The target was an acylphosphatase from Bacteroidota, with the sequence: MKKTISIFVSGKVQGVCYRQSTKSRAIEFGITGFVQNLKNGNVHIIATGTDLQLSQLIEWCRHGPDAAIVQNVEVTEIPLQEFDSFKIIRF

The starting binder was a nanobody (VHH), numbered sequentially along its chain: EVQLLESGGGEVQPGGSLRLSCAASGFTGIVISSSWYRQAPGKQREWVSTIFMDGRTDYAESVKGRFTISRDNAKNTLYLQMSSLRAEDTAVYYCAKFYYDPSLDDDEDYDYWGQGTLVTVKP

Predicted starting complex, target first:
Amino acid sequence: MKKTISIFVSGKVQGVCYRQSTKSRAIEFGITGFVQNLKNGNVHIIATGTDLQLSQLIEWCRHGPDAAIVQNVEVTEIPLQEFDSFKIIRF
Amino acid sequence: EVQLLESGGGEVQPGGSLRLSCAASGFTGIVISSSWYRQAPGKQREWVSTIFMDGRTDYAESVKGRFTISRDNAKNTLYLQMSSLRAEDTAVYYCAKFYYDPSLDDDEDYDYWGQGTLVTVKP
């Protein structure tokens, strides 16, 4: 059963390859959706997958790539949306 | 083709209110986010506010507490409620929508822009 979640990540998360690393992990876990940088310095992720797949991504987001300092990860379930891949989206 | 049409601009006294609307037609996919931008004469375009897929909103510091972004998905319409208007809010206001387009393979820009609506705050 697939779900779609919205993830907002705050901290030192831009300019540290967070988006690129998120895409790699999402593809590894079988997740579709997108990731983008926000004007306020946060990273926003929309992810569609099974509960197990999404749990793996959420846990990874709490740590991020080595250069990141993650302060908060907010997760909200939203109505299911299907995507054909996982993309990096420019704001 | 996607078309964005802003409306609701006009002249207003300081402290007044206006509601801007942005009607979208030619819908082609999933809306990732919707934003308002503005450009005052002789200035660079600046970001005002965004509403995201999950309904969260964000605002430029200069408008926090005075402006409210909202949407009506059934009408394909984006709104900006502006209150406590100041002279520095005088600008052409643009709506922008970012779409997820399955016909593109890469991180190409899929933002669509309206032609703008003028807001003038007079003394």

All structures and binding effects described here were predicted by computation, and none was measured.

When p.Phe98Val + p.Tyr110Asn was introduced into CDR3 of the starting binder, predicted binding improved. Phe98 had rested against target Ile89 and Arg90, while Tyr110 had no stable partner, and both replacements only grazed the target. Elsewhere, binder Asp106 reached target Lys23 and binder Asp107 formed a backbone hydrogen bond to target Arg90. The smaller side chains may have let the loop settle better, although their effects could not be separated. This mutant became the running best.

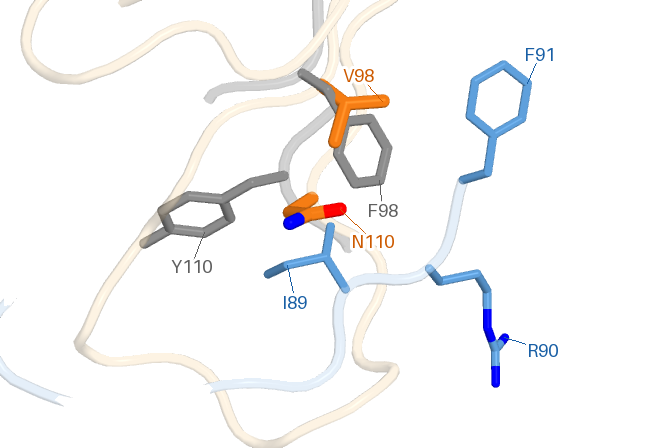
Close-up of p.Phe98Val + p.Tyr110Asn, with old side chains in gray, new ones in orange, and target Ile89, Arg90 and Phe91 in blue. The close-ups each come from a single predicted structure, whose polar contacts are dashed; the text follows the consensus of the predictions, so the two can differ.

The pair p.Ile30Phe + p.Met53Tyr weakened predicted binding. In CDR1, Phe30 kept the contacts with target Gln81 and Phe83 and added Phe34. In CDR2, Tyr53 met target Ile78 and hydrogen-bonded to Gln81, but gave up methionine's packing against Phe34 and Ile46. A rigid ring may fit that hydrophobic patch less well than a flexible chain, though either substitution could have been responsible.

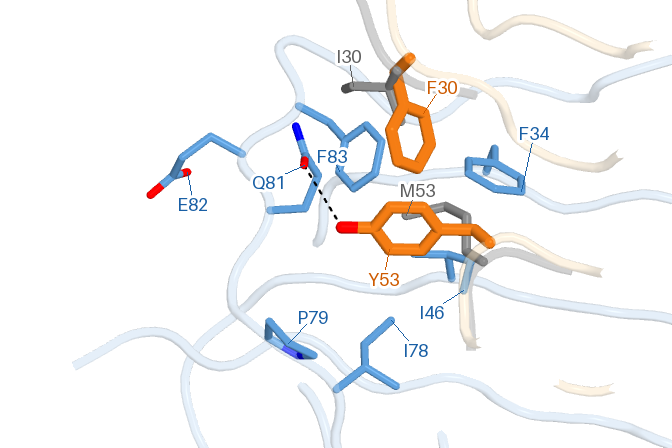
Close-up of p.Ile30Phe + p.Met53Tyr with target Phe34, Ile46, Ile78, Gln81 and Phe83.

Binding was computed for p.Asp58Ser, which proved unfavorable. Asp58 in CDR2 had hydrogen-bonded to target Asn40, a loop residue, whereas serine made no lasting contact and was probably too short to span the gap.

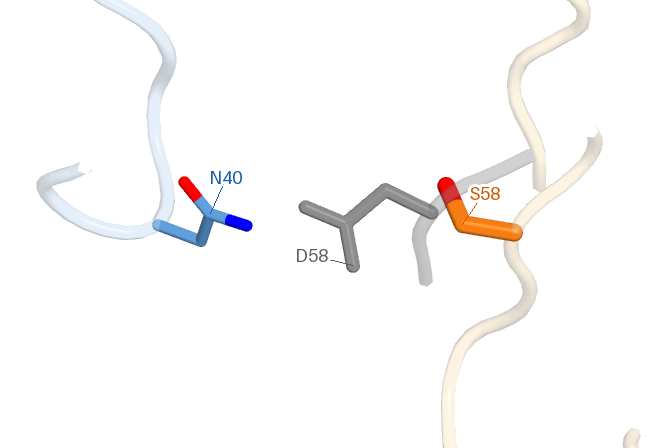
Close-up of p.Asp58Ser with target Asn40.

With p.Arg56Thr in the running best, modelled binding declined. Arg56 in CDR2 had lain against target Phe8 and formed a salt bridge with Glu74, both on strands. Threonine retained only the Phe8 contact, suggesting that arginine's reach and positive charge were useful here.

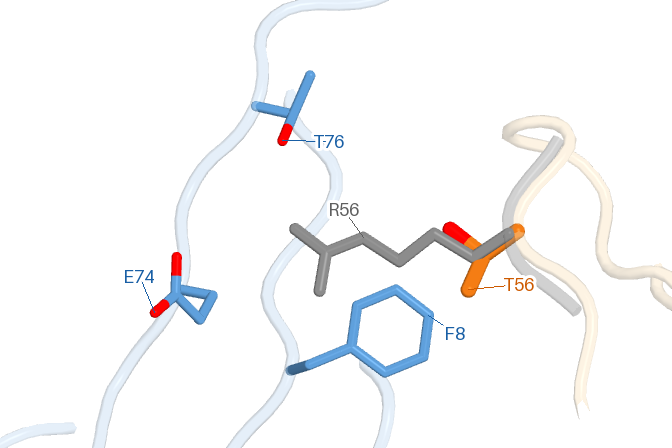
Close-up of p.Arg56Thr with target Phe8, Glu74 and Thr76.

The CDR3 substitution p.Tyr100Arg greatly weakened predicted binding. Tyr100 had packed against target Phe34, Phe83 and Lys87 and hydrogen-bonded to Asp84 and Ser85. Arginine kept these partners and made a salt bridge with Asp84, so the local contacts did not explain the size of the loss. A flexible, charged chain may be a poor replacement for a ring among phenylalanines and a lysine. Other contacts also shifted, with binder Asp106 leaving target Lys23.

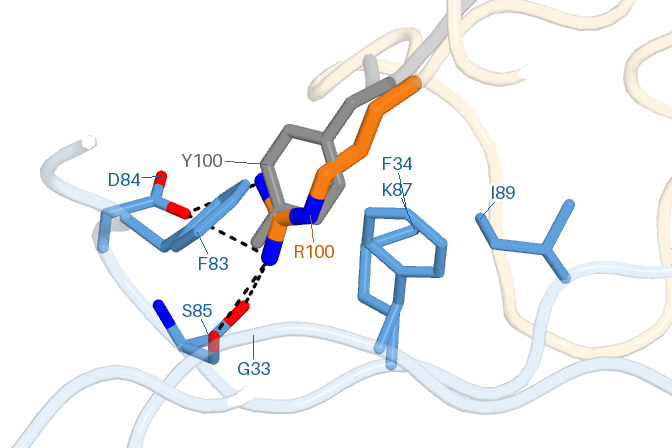
Close-up of p.Tyr100Arg with target Phe34, Phe83, Asp84, Ser85 and Lys87.

Evaluation of p.Asp111Gly showed that it helped predicted binding. Asp111 in CDR3 had no persistent contact, and glycine only brushed target Phe91. However, that terminal residue left binder Thr50 and packed against binder Tyr37, Ala96 and Val98. Removing a charged side chain plausibly opened a hydrophobic site for its ring. The substitution was carried forward.

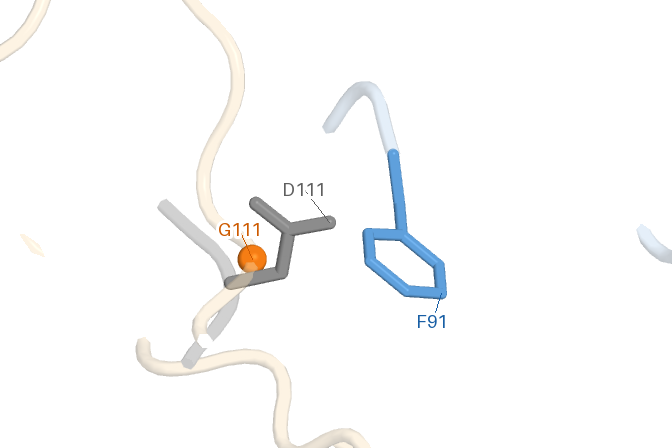
Close-up of p.Asp111Gly with target Phe91.

When p.Tyr100Ser was introduced into the new running best, predicted binding fell sharply. Serine made only glancing contact with target Phe83, losing the packing against Phe34 and Lys87 and the hydrogen bonds to Asp84 and Ser85. A hydroxyl on so short a side chain apparently could not stand in for tyrosine's ring and reach.

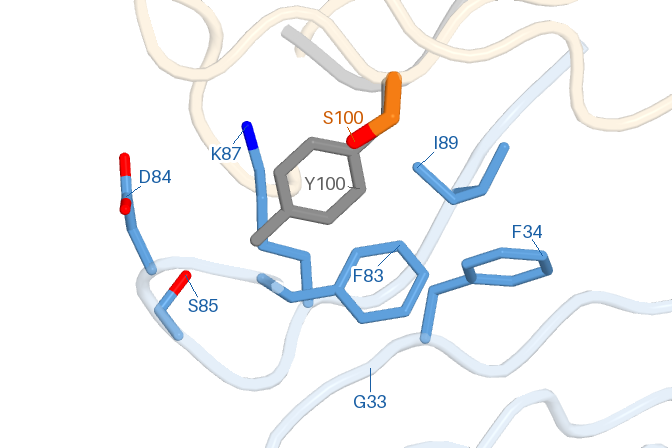
Close-up of p.Tyr100Ser with target Phe34, Phe83, Asp84, Ser85 and Lys87.

The substitution p.Asp106Tyr reduced computed binding. Asp106 in CDR3 had formed salt bridges with target Lys23, on a helix, and Lys87, on a strand. It had also packed against target Ile88 and hydrogen-bonded to its backbone. Tyrosine merely lay against Lys87 and kept a backbone hydrogen bond to target Arg90, consistent with a preference for a compact acid between the lysines.

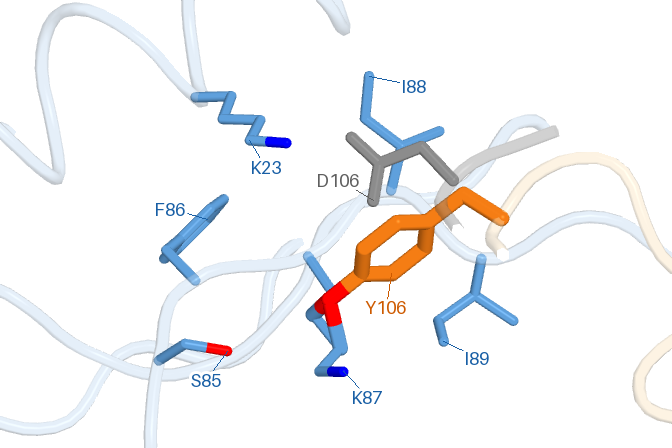
Close-up of p.Asp106Tyr with target Lys23, Lys87 and Ile88.

Binding was modelled for p.Met53Ile + p.Asn110Phe, which impaired it. Ile53 retained target Ile46 and Gln81 but, like tyrosine, lost Phe34. Phe110 preserved the packing on target Ile89 and the backbone hydrogen bond with Arg90 that Asn110 made in the running best. It also touched target Lys87, which lost its salt bridge to binder Asp106. The decline could not be assigned to either substitution alone.

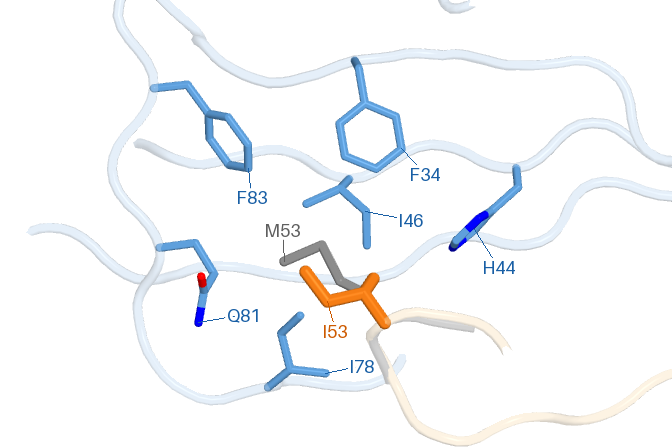
Close-up of p.Met53Ile with target Phe34, Ile46 and Gln81.

On introduction of p.Phe52Trp + p.Tyr100Phe, predicted binding declined. Phe52 in CDR2 had covered target Phe8, Leu38 and His44, whereas the bulkier tryptophan reached only Leu38, and binder Asp58 lost its hydrogen bond to target Asn40. Phe100 kept tyrosine's packing but lacked the hydroxyl for bonding to target Asp84 and Ser85. Either change could have carried the cost.

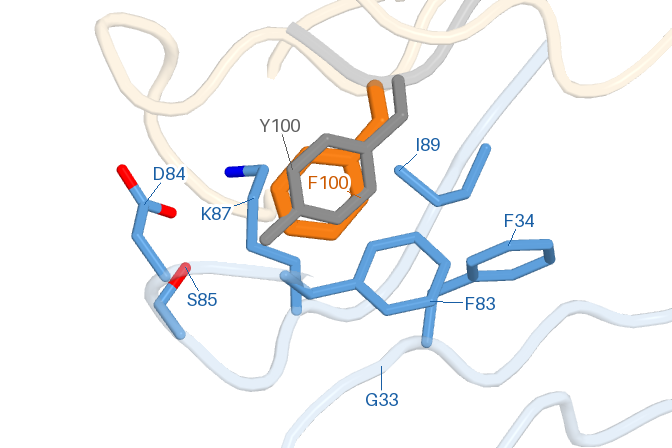
Close-up of p.Tyr100Phe with target Phe34, Phe83, Asp84, Ser85 and Lys87.

The pair p.Phe52Tyr + p.Asn110Phe left predicted binding essentially unchanged. Tyr52 stayed on target Phe8 and Leu38 but lost His44, and Phe110 again added target Lys87. Binder Pro102 gained a backbone hydrogen bond to that lysine, while binder Asp106 lost its salt bridge to it and binder Tyr100 lost some contacts. Gains and losses may have cancelled, and the running best was retained.

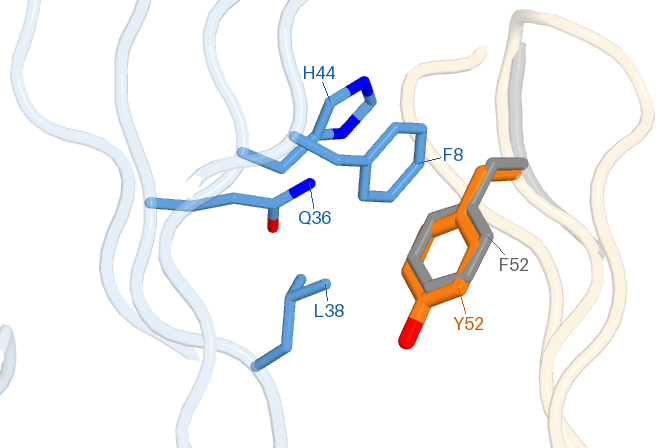
Close-up of p.Phe52Tyr with target Phe8, Gln36, Leu38 and His44.

Binding was computed for p.Ile32Leu + p.Asp106Asn, which hurt it severely. Leu32 in CDR1 contacted target Phe34 and Ile89, as isoleucine had. Asn106 still engaged target Ile88 but lost the salt bridges to Lys23 and Lys87 and the backbone hydrogen bond to Arg90. Because asparagine resembles aspartate in shape, the missing charge was a likely cause, although a contribution from Leu32 could not be excluded.

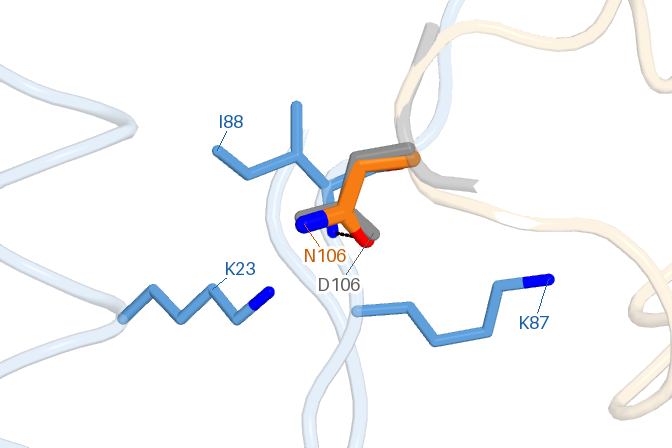
Close-up of p.Asp106Asn with target Lys23, Lys87 and Ile88.

When p.Met53Trp + p.Arg56Val was placed in the running best, modelled binding weakened. Trp53 added target Ile78 and Phe83 but lost Phe34, as had the other replacements for methionine. Val56 kept target Phe8 and, like threonine, could not pair with Glu74. The broader packing of tryptophan apparently did not make up for the combined losses.

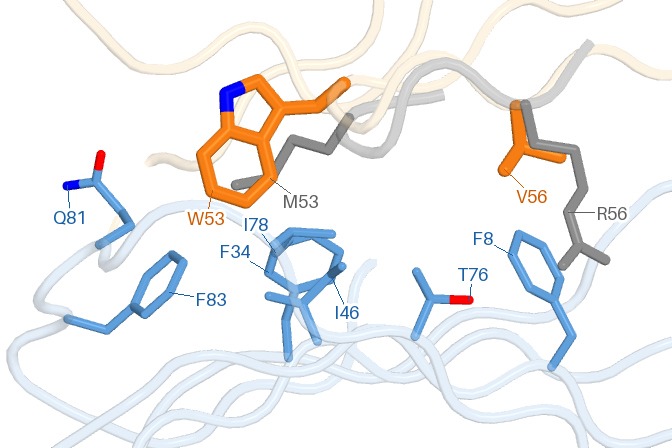
Close-up of p.Met53Trp + p.Arg56Val with target Phe8, Phe34, Ile46, Ile78, Gln81 and Phe83.

The CDR3 substitution p.Asp101Phe made little difference to predicted binding. Asp101 had only skimmed target Lys87, and Phe101 hydrogen-bonded to that residue through the backbone, while the salt bridge from binder Asp106 to the same lysine was lost. The new ring found no packing partner, suggesting that this side chain mattered little. The mutant was not kept.

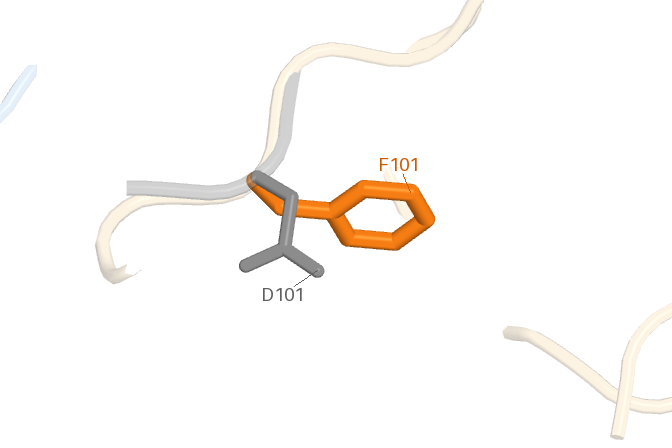
Close-up of p.Asp101Phe, with no target residue near enough to be drawn.

Binding was modelled for p.Phe52Tyr + p.Asn110Ser, which strengthened it. Tyr52 again kept target Phe8 and Leu38 without His44. Ser110 gave up packing against target Ile89 but held the backbone hydrogen bond with Arg90, and binder Asp109 gained contact with target Phe91. Since Tyr52 with Phe110 had been neutral, serine was preferred to phenylalanine in this background, perhaps because it left the loop more room. Both substitutions entered the running best.

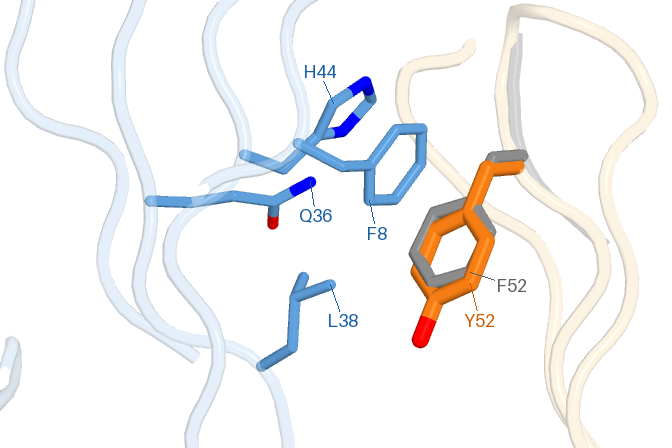
Close-up of p.Phe52Tyr with target Phe8, Gln36, Leu38 and His44.

With p.Val98Thr + p.Ser110Ile introduced, predicted binding dropped steeply. Val98 had packed against target Phe91, whereas the more polar threonine only grazed it and Ile89. Ile110 lost the backbone hydrogen bond with target Arg90, and binder Asp106 lost its bonds to target Lys87 and Arg90. Polarity beside the Phe91 ring, a branched side chain disturbing the backbone pairing, or both may have been responsible.

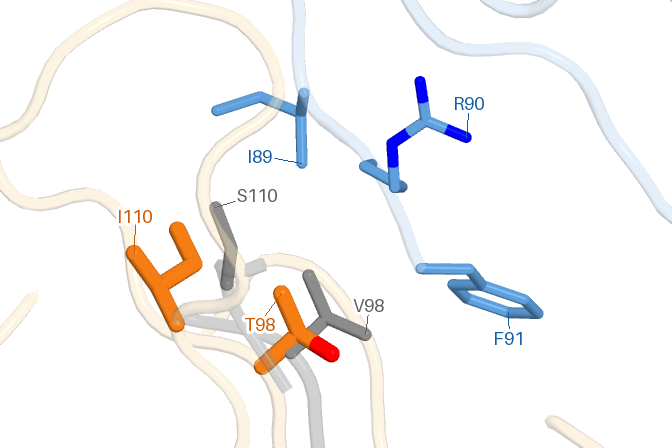
Close-up of p.Val98Thr + p.Ser110Ile with target Ile89, Arg90 and Phe91.

The substitution p.Ile30His left computed binding about the same. Histidine preserved isoleucine's packing against target Gln81 and Phe83 and added hydrogen bonds to Gln81 and the backbone of Glu82. These bonds may have done little more than replace bonds to water, and Ile30 was retained.

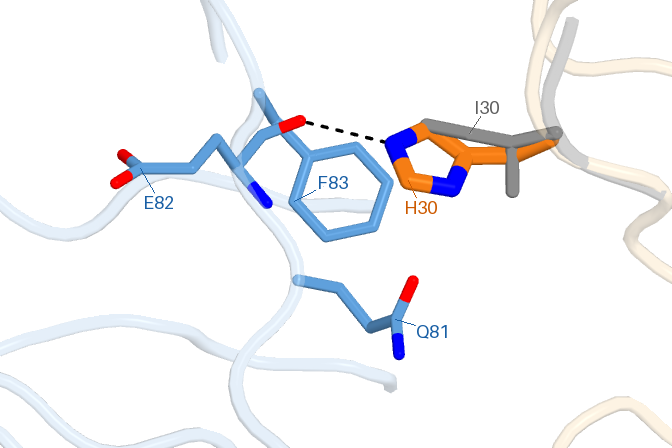
Close-up of p.Ile30His with target Gln81, Glu82 and Phe83.

The best design overall carried p.Phe52Tyr + p.Phe98Val + p.Tyr110Ser + p.Asp111Gly relative to the starting binder. Its predicted binding was far better than that of the start, and its interface was modelled with confidence.

Its sequence was: EVQLLESGGGEVQPGGSLRLSCAASGFTGIVISSSWYRQAPGKQREWVSTIYMDGRTDYAESVKGRFTISRDNAKNTLYLQMSSLRAEDTAVYYCAKVYYDPSLDDDEDSGYWGQGTLVTVKP

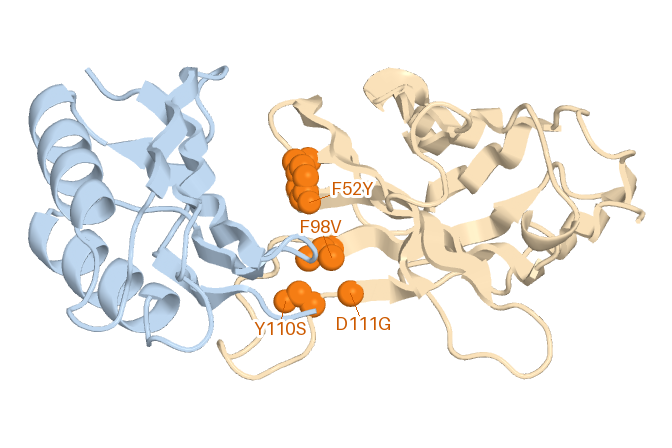
The whole final complex, with the target in pale blue, the binder in pale orange and side chains that differ from the start as orange spheres.

Taken together, the predictions favored a binder whose CDR3 lay closely along the target's C-terminal segment. Binder position 100 called for tyrosine, with a ring against target Phe34 and Phe83 and hydrogen bonds to Asp84 and Ser85. Binder position 106 was best served by aspartate near target Lys23 and Lys87, although the Lys87 salt bridge was sometimes lost without a net penalty. Modest size was favored around the target's terminus: nonpolar valine at binder position 98 and glycine at 111 accommodated target Phe91, alongside framework Tyr37 and Trp113, while binder Ser110 paired its backbone with target Arg90.

In CDR2, the predictions favored tyrosine or phenylalanine at position 52 over target Phe8 and Leu38, flexible methionine at 53 against target Phe34 and Ile46, arginine at 56 opposite target Glu74, and aspartate at 58 within reach of target Asn40. Binder Ile32, Trp47, Asp54 and Leu104 also contacted the target but were not tested individually, while histidine at 30 and phenylalanine at 101 were tolerated without benefit. The predictions argued against replacing binder Tyr100, removing the charge at 106, or shortening the side chains at 56 and 58. Less directly, from paired substitutions, they disfavored rings or branching at 53, tryptophan at 52, and threonine at 98 together with isoleucine at 110.